# A nanobody against CcmA

The starting design, a nanobody, sat against the cell shape determination protein CcmA from Spirochaetales with all three CDR loops and part of its framework. CDR2 ran alongside the target's N-terminal segment, CDR1 lay across a neighboring patch of strands, and CDR3 reached both regions. Nothing was tested at the bench; all structures and binding effects were computed.

Target sequence: MYEIKDSKPFDTDEEDFDTVMASDISFTGNIRFSKPFMIKGKMNGTIEASSDLLIDTNAEVNADISTERVLVRGKVVGNIKGKKLVYVASTGSVIGDISSAQVVLEPGSVFSGKCSMSGM

Starting nanobody: QVQLQESGGGLVQAGGSLRLSCAASGRTFFIITMGWFRKAPGKEREFVAAINTISGTTYYADSVKGRFAFSRDNAKNTVYLQMNSLKPEDTAVYYCVATELYYRDVSPEENYDYWGQGTQVTVSS

This is the structural model for those sequences.
């Protein structure tokens, strides 16, 4: 039906995010947001959101995460509940449980834990 | 929430080239796949090409492989379809498409949530 080829992924555009936590930031606590949020630094604690989250390639997140959709390019230790989507890119690492309507684990990704996918 | 605008269509001689562009606006962060479909008169809409924006994987219908290619733009919200060695059979309205969900098979048109208005490509013999 069709040919499949590899190409370069799109670069992340920080202008798509309402908040960007810079790579030199280390935060401990509870973060709550309702607009797209990018983490490039270190986060410890909990993340609660009604929007989208990007965990960038060099980010280190030790947190329980509850959000709409999350793209994991960096490291997560903790449980992830992504209502609509949890996408673990080839550079991404998740140690903990994932619960989502859809979970994507790219070749090269690391996942260790339980994966639960409920309903569409 | 996401709007797609095609451009670059037109009239070209067989063997010629065109480059289609599709600009995405709105909340574009979590578009998983962008692509192109085409509709020729009297034919069903058919898959042409797609790209997974996260992984960079590209997909081409057999009818266009080796002739059509995605090209990248420095502006990240725009994809291009370079169409070379055009044939009269490539005459169609080309639609840019996008989805915010992952599908292993990129060819079903029902997988795409967003559709552009279409741009006419006409290849004369």

Residues are numbered sequentially along each chain, not by an antibody scheme. Each design made two replacements in the running best, so neither could be judged alone, and only improvements were carried forward.

## CDR2 and the neighboring CDR1 residues

In design 1, T33→D with T58→E boosted predicted binding. Binder position 33 made no steady contact before or after. T58 had paired backbone to backbone with target K5 and made a further hydrogen bond to its backbone. E58 kept the pairing and rested against target S7, while binder K76 left target D13. The longer side chain may have fitted this segment better. Both replacements entered the running best.

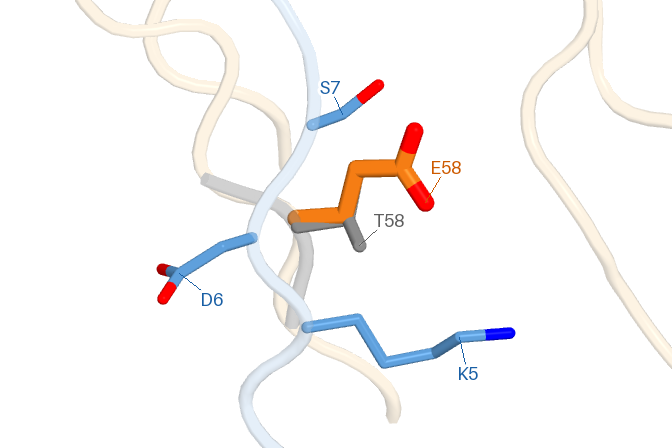
T58→E beside target K5, D6 and S7, with the old side chain gray, the new one orange and target residues blue. In every panel, a dashed line is a polar contact in that particular model; the text counts only contacts that most of the models share.

In design 2, with I54→S and G56→L, predicted recognition of the target was far poorer. Binder I54 had lain against target L71 and Y87, and G56 had skimmed target K5 through P9. No reliable binding arrangement emerged. Serine probably covered too little nonpolar surface, and leucine may have crowded a place suited to glycine.

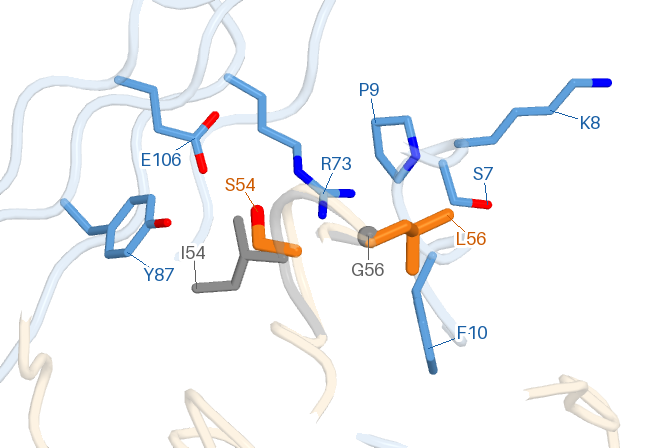
I54→S and G56→L laid onto the earlier pose, near target S7 through F10, R73, Y87 and E106.

I32→L and T53→R, applied in design 3, yielded a looser predicted binder. Binder I32 had packed against target Y87, whereas L32 only grazed target L85. R53 kept threonine's backbone pairing and packing with target F10, but binder N52 lost its hydrogen bond to Y87. Leucine branches differently from isoleucine, which may have left that tyrosine less well held.

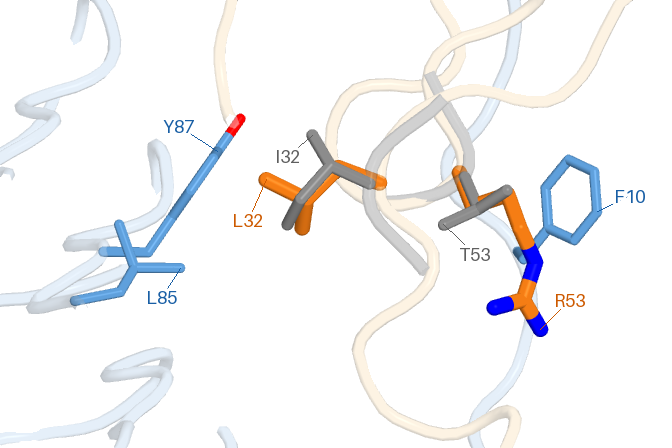
T53→R and I32→L with target F10, L85 and Y87.

For design 4, carrying F30→S and I51→V, predicted binding deteriorated sharply. The ring of binder F30 had covered target D52, R69, V70, L71 and L85, and I51 had met target F10. The variant could not be placed with confidence. Both replacements shrank hydrophobic side chains, plausibly leaving gaps at two separate patches.

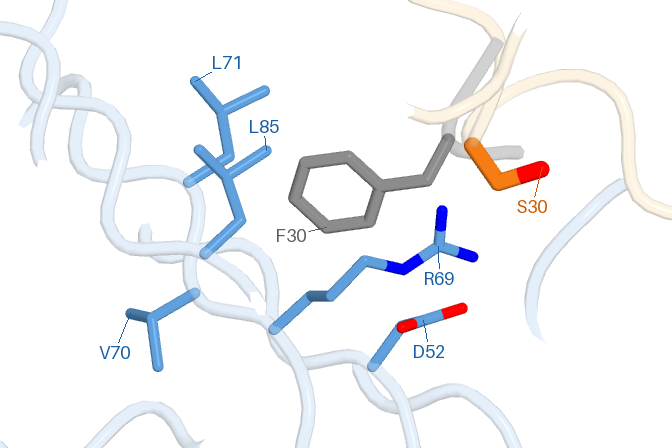
F30→S with target D52, R69, V70, L71 and L85.

## CDR1 and CDR3 beside the target's strands

Predicted binding was reduced after R27→P and Y102→F in design 5. Binder R27 had been near the like-charged target R69, and proline made no steady contact. F102 preserved tyrosine's backbone hydrogen bond to target Q102 and its packing on target V104, while binder N74 gained contact with target D11. These contacts did not explain the loss.

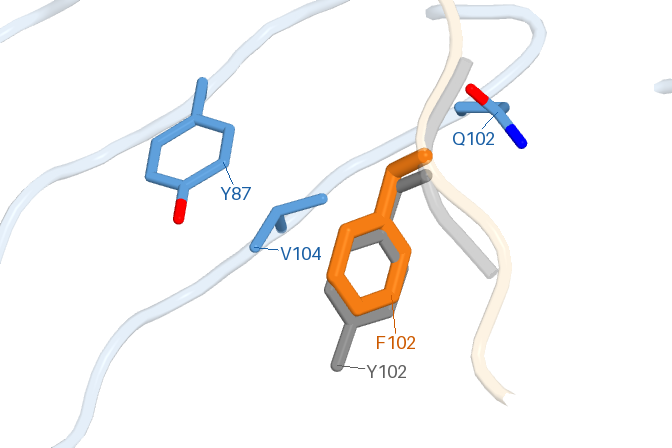
Y102→F with target Y87, Q102 and V104.

Design 6 carried T28→Y and T99→A, and its predicted binding was enhanced. Binder position 28 traded a glancing contact with target D16 for one with target D52, and position 99 had no steady contact in either form. Binder F30 and E100 gained backbone hydrogen bonds to target R69, although F30 left target L85 and E100 lost its salt bridge to R69. The benefit may have come indirectly, from resettled loops. Both replacements joined the running best.

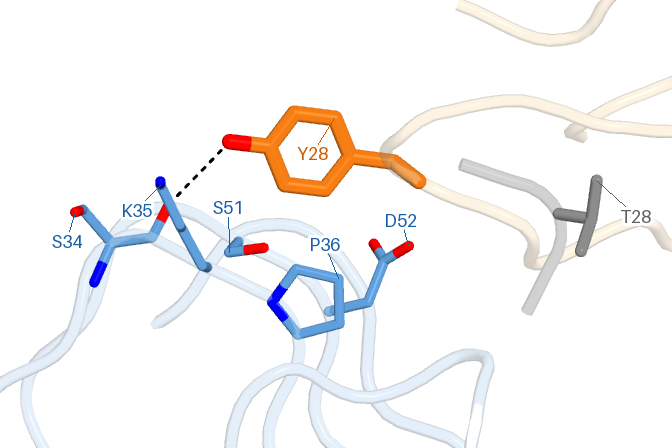
T28→Y, with the old binder laid onto the new pose, near target S34, K35, P36, S51 and D52.

In design 7, G56→R with Y102→G greatly reduced predicted binding. Binder G56 had paired with the backbone of target S7, and Y102 had engaged target Q102 and V104. No dependable pose was found. Arginine may have crowded the CDR2 turn, while glycine removed a packing ring and probably made CDR3 more flexible.

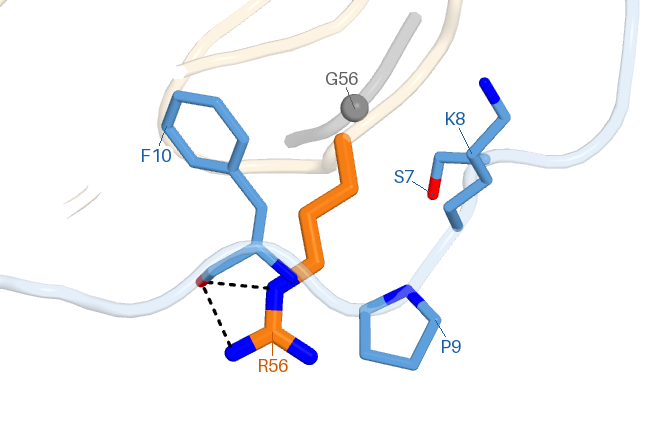
G56→R beside target S7, K8, P9 and F10.

## Along the target's N-terminal segment

In design 8, with N52→A and T57→A, predicted recognition was much poorer. Alanine could not make the hydrogen bond from binder N52 to target Y87, and position 57 only brushed the target before and after. Binder I32 also lost Y87, and V106 lost its backbone hydrogen bond to target Y2. The asparagine may therefore have helped position more than its own loop.

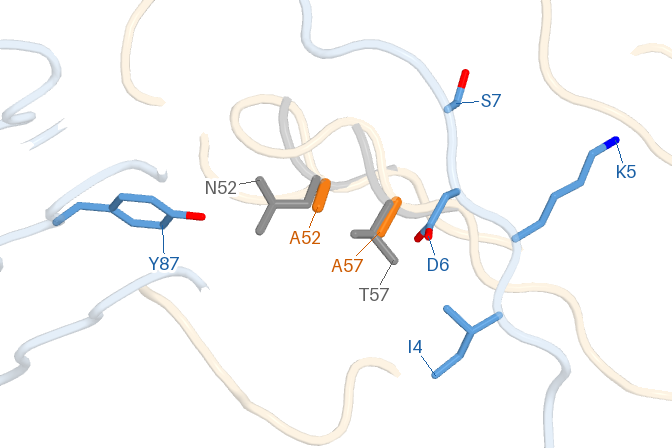
T57→A and N52→A with target I4 through S7 and Y87.

E58→P and D105→E, applied in design 9, yielded a far looser predicted binder. Binder E58 had paired with target K5 and hydrogen-bonded to target S7, and D105 had hydrogen-bonded to target Y2. Neither new residue kept a steady contact. The pose shifted, breaking the pairing of binder G56 with S7 and the packing of F47 on Y2, though binder R27 gained a salt bridge to target D18. Proline lacks a backbone NH and probably interrupted the strand pairing.

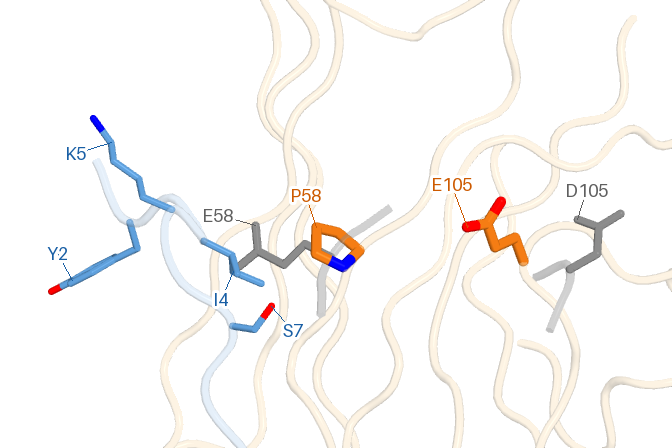
E58→P and D105→E with target Y2, I4, K5 and S7.

For design 10, carrying L101→E and D105→P, predicted binding deteriorated markedly. Binder L101 had rested on target K84, but glutamate formed no steady contact, despite its complementary charge. P105 lost the hydrogen bond to target Y2. Binder Y102 gained target Y87, while I32 lost L85 and Y87 and F30 lost its bond to R69, suggesting that the disturbance spread to CDR1.

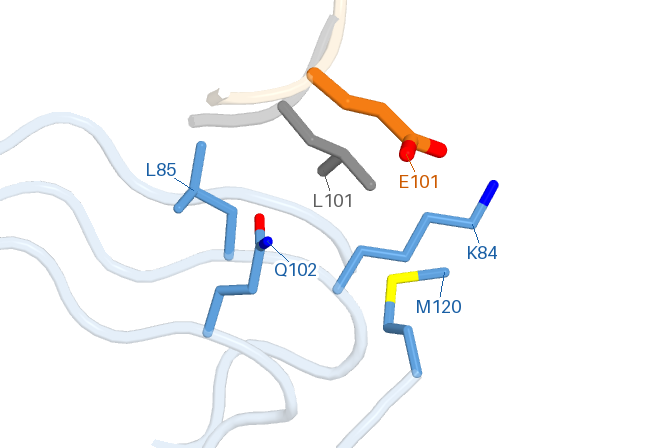
L101→E near target K84, L85, Q102 and M120.

Predicted binding was reduced after R27→K and G56→N in design 11. Lysine, like arginine, left a positive charge near target K35. N56 leaned on target P9 but lost glycine's backbone pairing with target S7. Binder R72 also left target F10, and V106 lost its bond to target Y2. With designs 2 and 7, this suggested that position 56 accommodated side chains poorly.

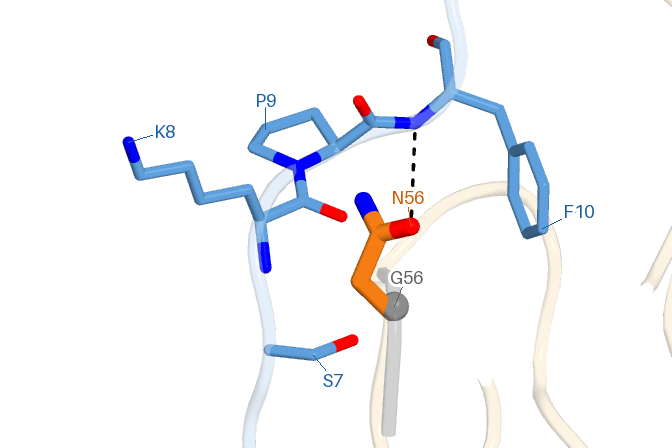
G56→N beside target S7, K8, P9 and F10.

## Around target R69

Design 12 carried F29→Y and F30→L, and its predicted binding was diminished. Binder F29 had packed on target D16, whereas Y29 only grazed target D52 and R69, and binder N77 lost its hydrogen bond to D16. L30 still lay against R69 and L71 and made backbone hydrogen bonds to D52 and R69, but no longer packed on D52. Leucine may have been a partial substitute for the broad ring.

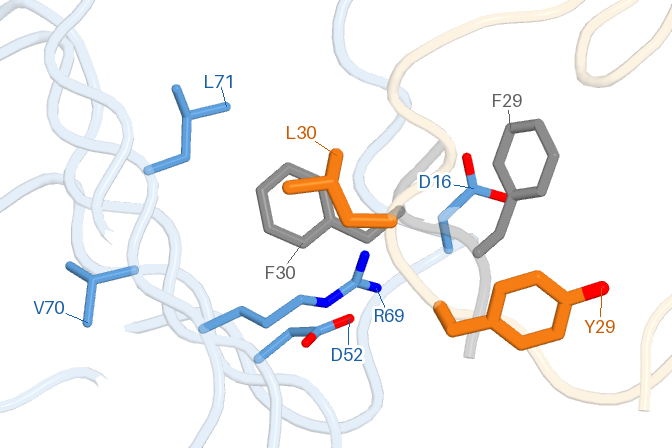
F30→L and F29→Y with target D16, D52, R69, V70 and L71.

In design 13, E100→L with R104→D boosted predicted binding. Binder L100 kept the backbone hydrogen bond to target R69 and added packing against it. Position 104 made only light contact with target Y2 in either form. Arginine has a nonpolar stem, which leucine may have suited better than a glutamate that had already lost its salt bridge. Both replacements passed into the running best.

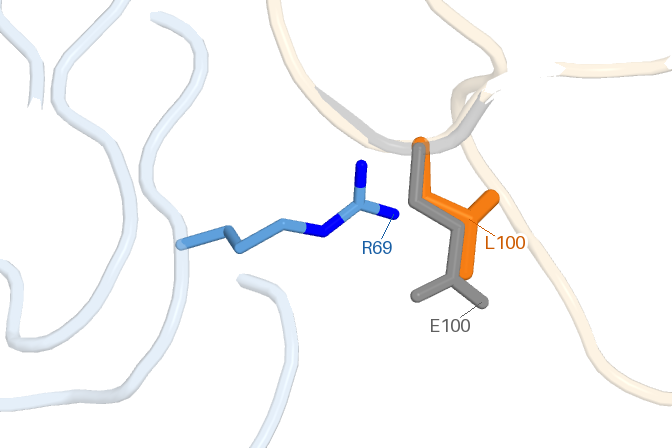
E100→L beside target R69.

## Around target Y2, F10 and Y87

In design 14, with S55→T and S107→T, predicted recognition was poorer. Binder T55 lost serine's backbone hydrogen bond to target E106, while T107 still touched target Y2. Binder F29 gained a backbone bond to target D52, but the hydrogen bonds from N52 to target Y87 and from D105 and V106 to Y2 disappeared. The added methyl groups may have nudged closely fitted loops.

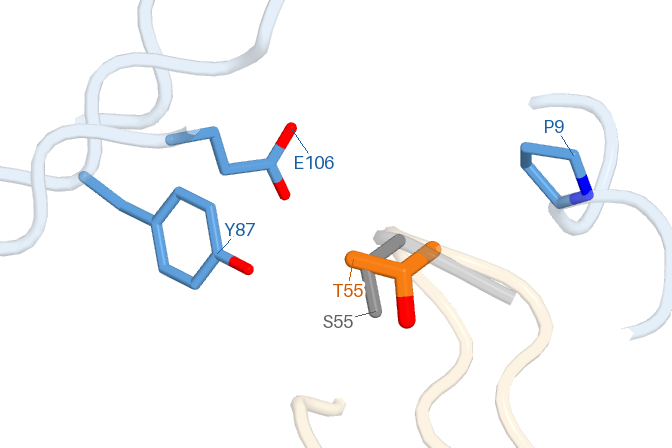
S55→T with target P9, Y87 and E106.

T53→S and S107→V, applied in design 15, yielded a much looser predicted binder. Binder S53 retained both contacts with target F10, but V107 lost target Y2. Binder F47 and V106 also lost their packing and hydrogen bond to Y2, respectively, and N52 its bond to target Y87. As in design 14, a branched residue at 107 may have unsettled the pocket around Y2.

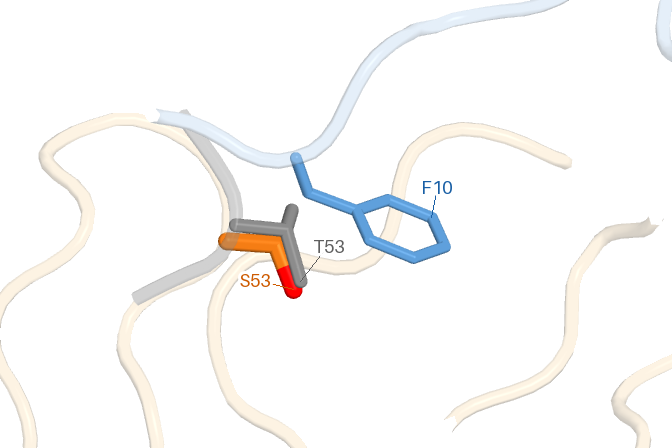
T53→S beside target F10.

For design 16, carrying R27→E and I54→D, predicted binding deteriorated steeply. Binder E27 lost arginine's packing on target P36, which Y28 took up. D54 still touched target Y87 and formed a salt bridge with target R73, but lost L71 and approached the like-charged E106. New hydrogen bonds from binder G56 and T57 to target S7 and D6 did not compensate. As in design 2, a polar residue seemed ill suited to position 54.

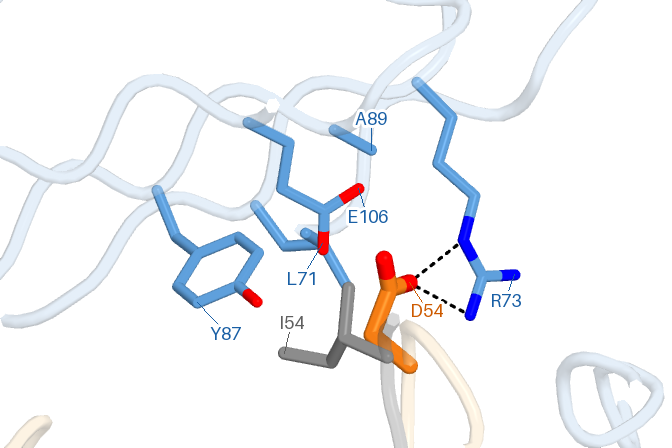
I54→D with target L71, R73, Y87, A89 and E106.

Predicted binding was greatly reduced after F29→W and Y59→D in design 17. Binder F29 had only brushed the target, and W29 reached target F17. D59, however, lost tyrosine's packing on target Y2 and I4. The pose shifted, and binder G56 and E58 lost their backbone pairing. The ring at 59 had probably helped hold the N-terminal segment in place.

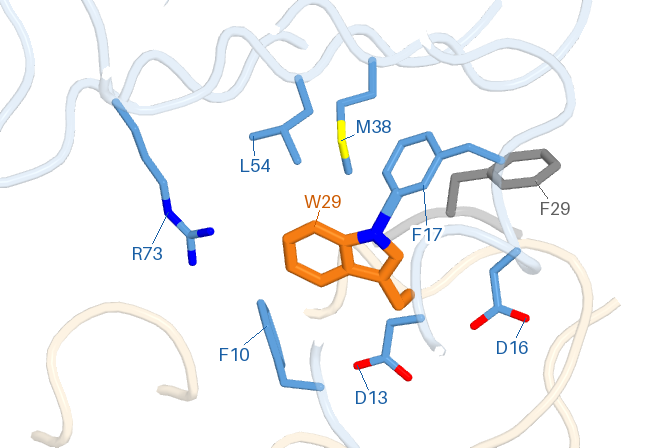
F29→W near target F10, D13, D16, F17, M38, L54 and R73.

## What the target favored

The overall best was design 13, combining T28→Y, T33→D, T58→E, T99→A, E100→L and R104→D. Its interface was modelled with confidence, and it was predicted to bind far better than the start.

Final nanobody: QVQLQESGGGLVQAGGSLRLSCAASGRYFFIIDMGWFRKAPGKEREFVAAINTISGTEYYADSVKGRFAFSRDNAKNTVYLQMNSLKPEDTAVYYCVAALLYYDDVSPEENYDYWGQGTQVTVSS

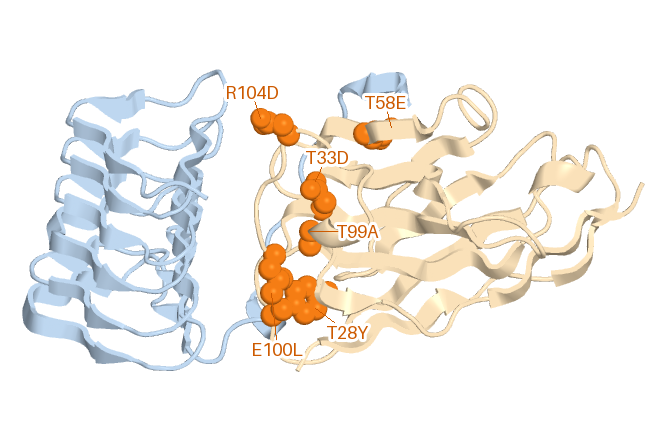
The final complex, with the target pale blue, the binder pale orange and side chains that differ from the start as orange spheres.

The predictions favored unbroken backbone pairing of binder positions 53, 56, 58 and 60 with target F10, S7, K5 and E3, with glycine at 56 and glutamate at 58. Around target Y2, they favored aromatic rings at binder 47 and 59, hydrogen bonds from D105 and the V106 backbone, and a small serine at 107.

On the target's strands, the predictions favored hydrophobic cover: binder F30 over R69, V70 and L71, I32 and I54 around Y87, and L100 and L101 against R69 and K84. Binder N52 supplied a hydrogen bond to Y87, and Y102 a ring against target V104.

Although no replacement was tested alone, the predictions argued against side chains at 56, proline in the paired strand, branching at 107, and small or charged residues at 30, 54 and 59. Neither design that gained a salt bridge made up for the packing and hydrogen bonds it lost.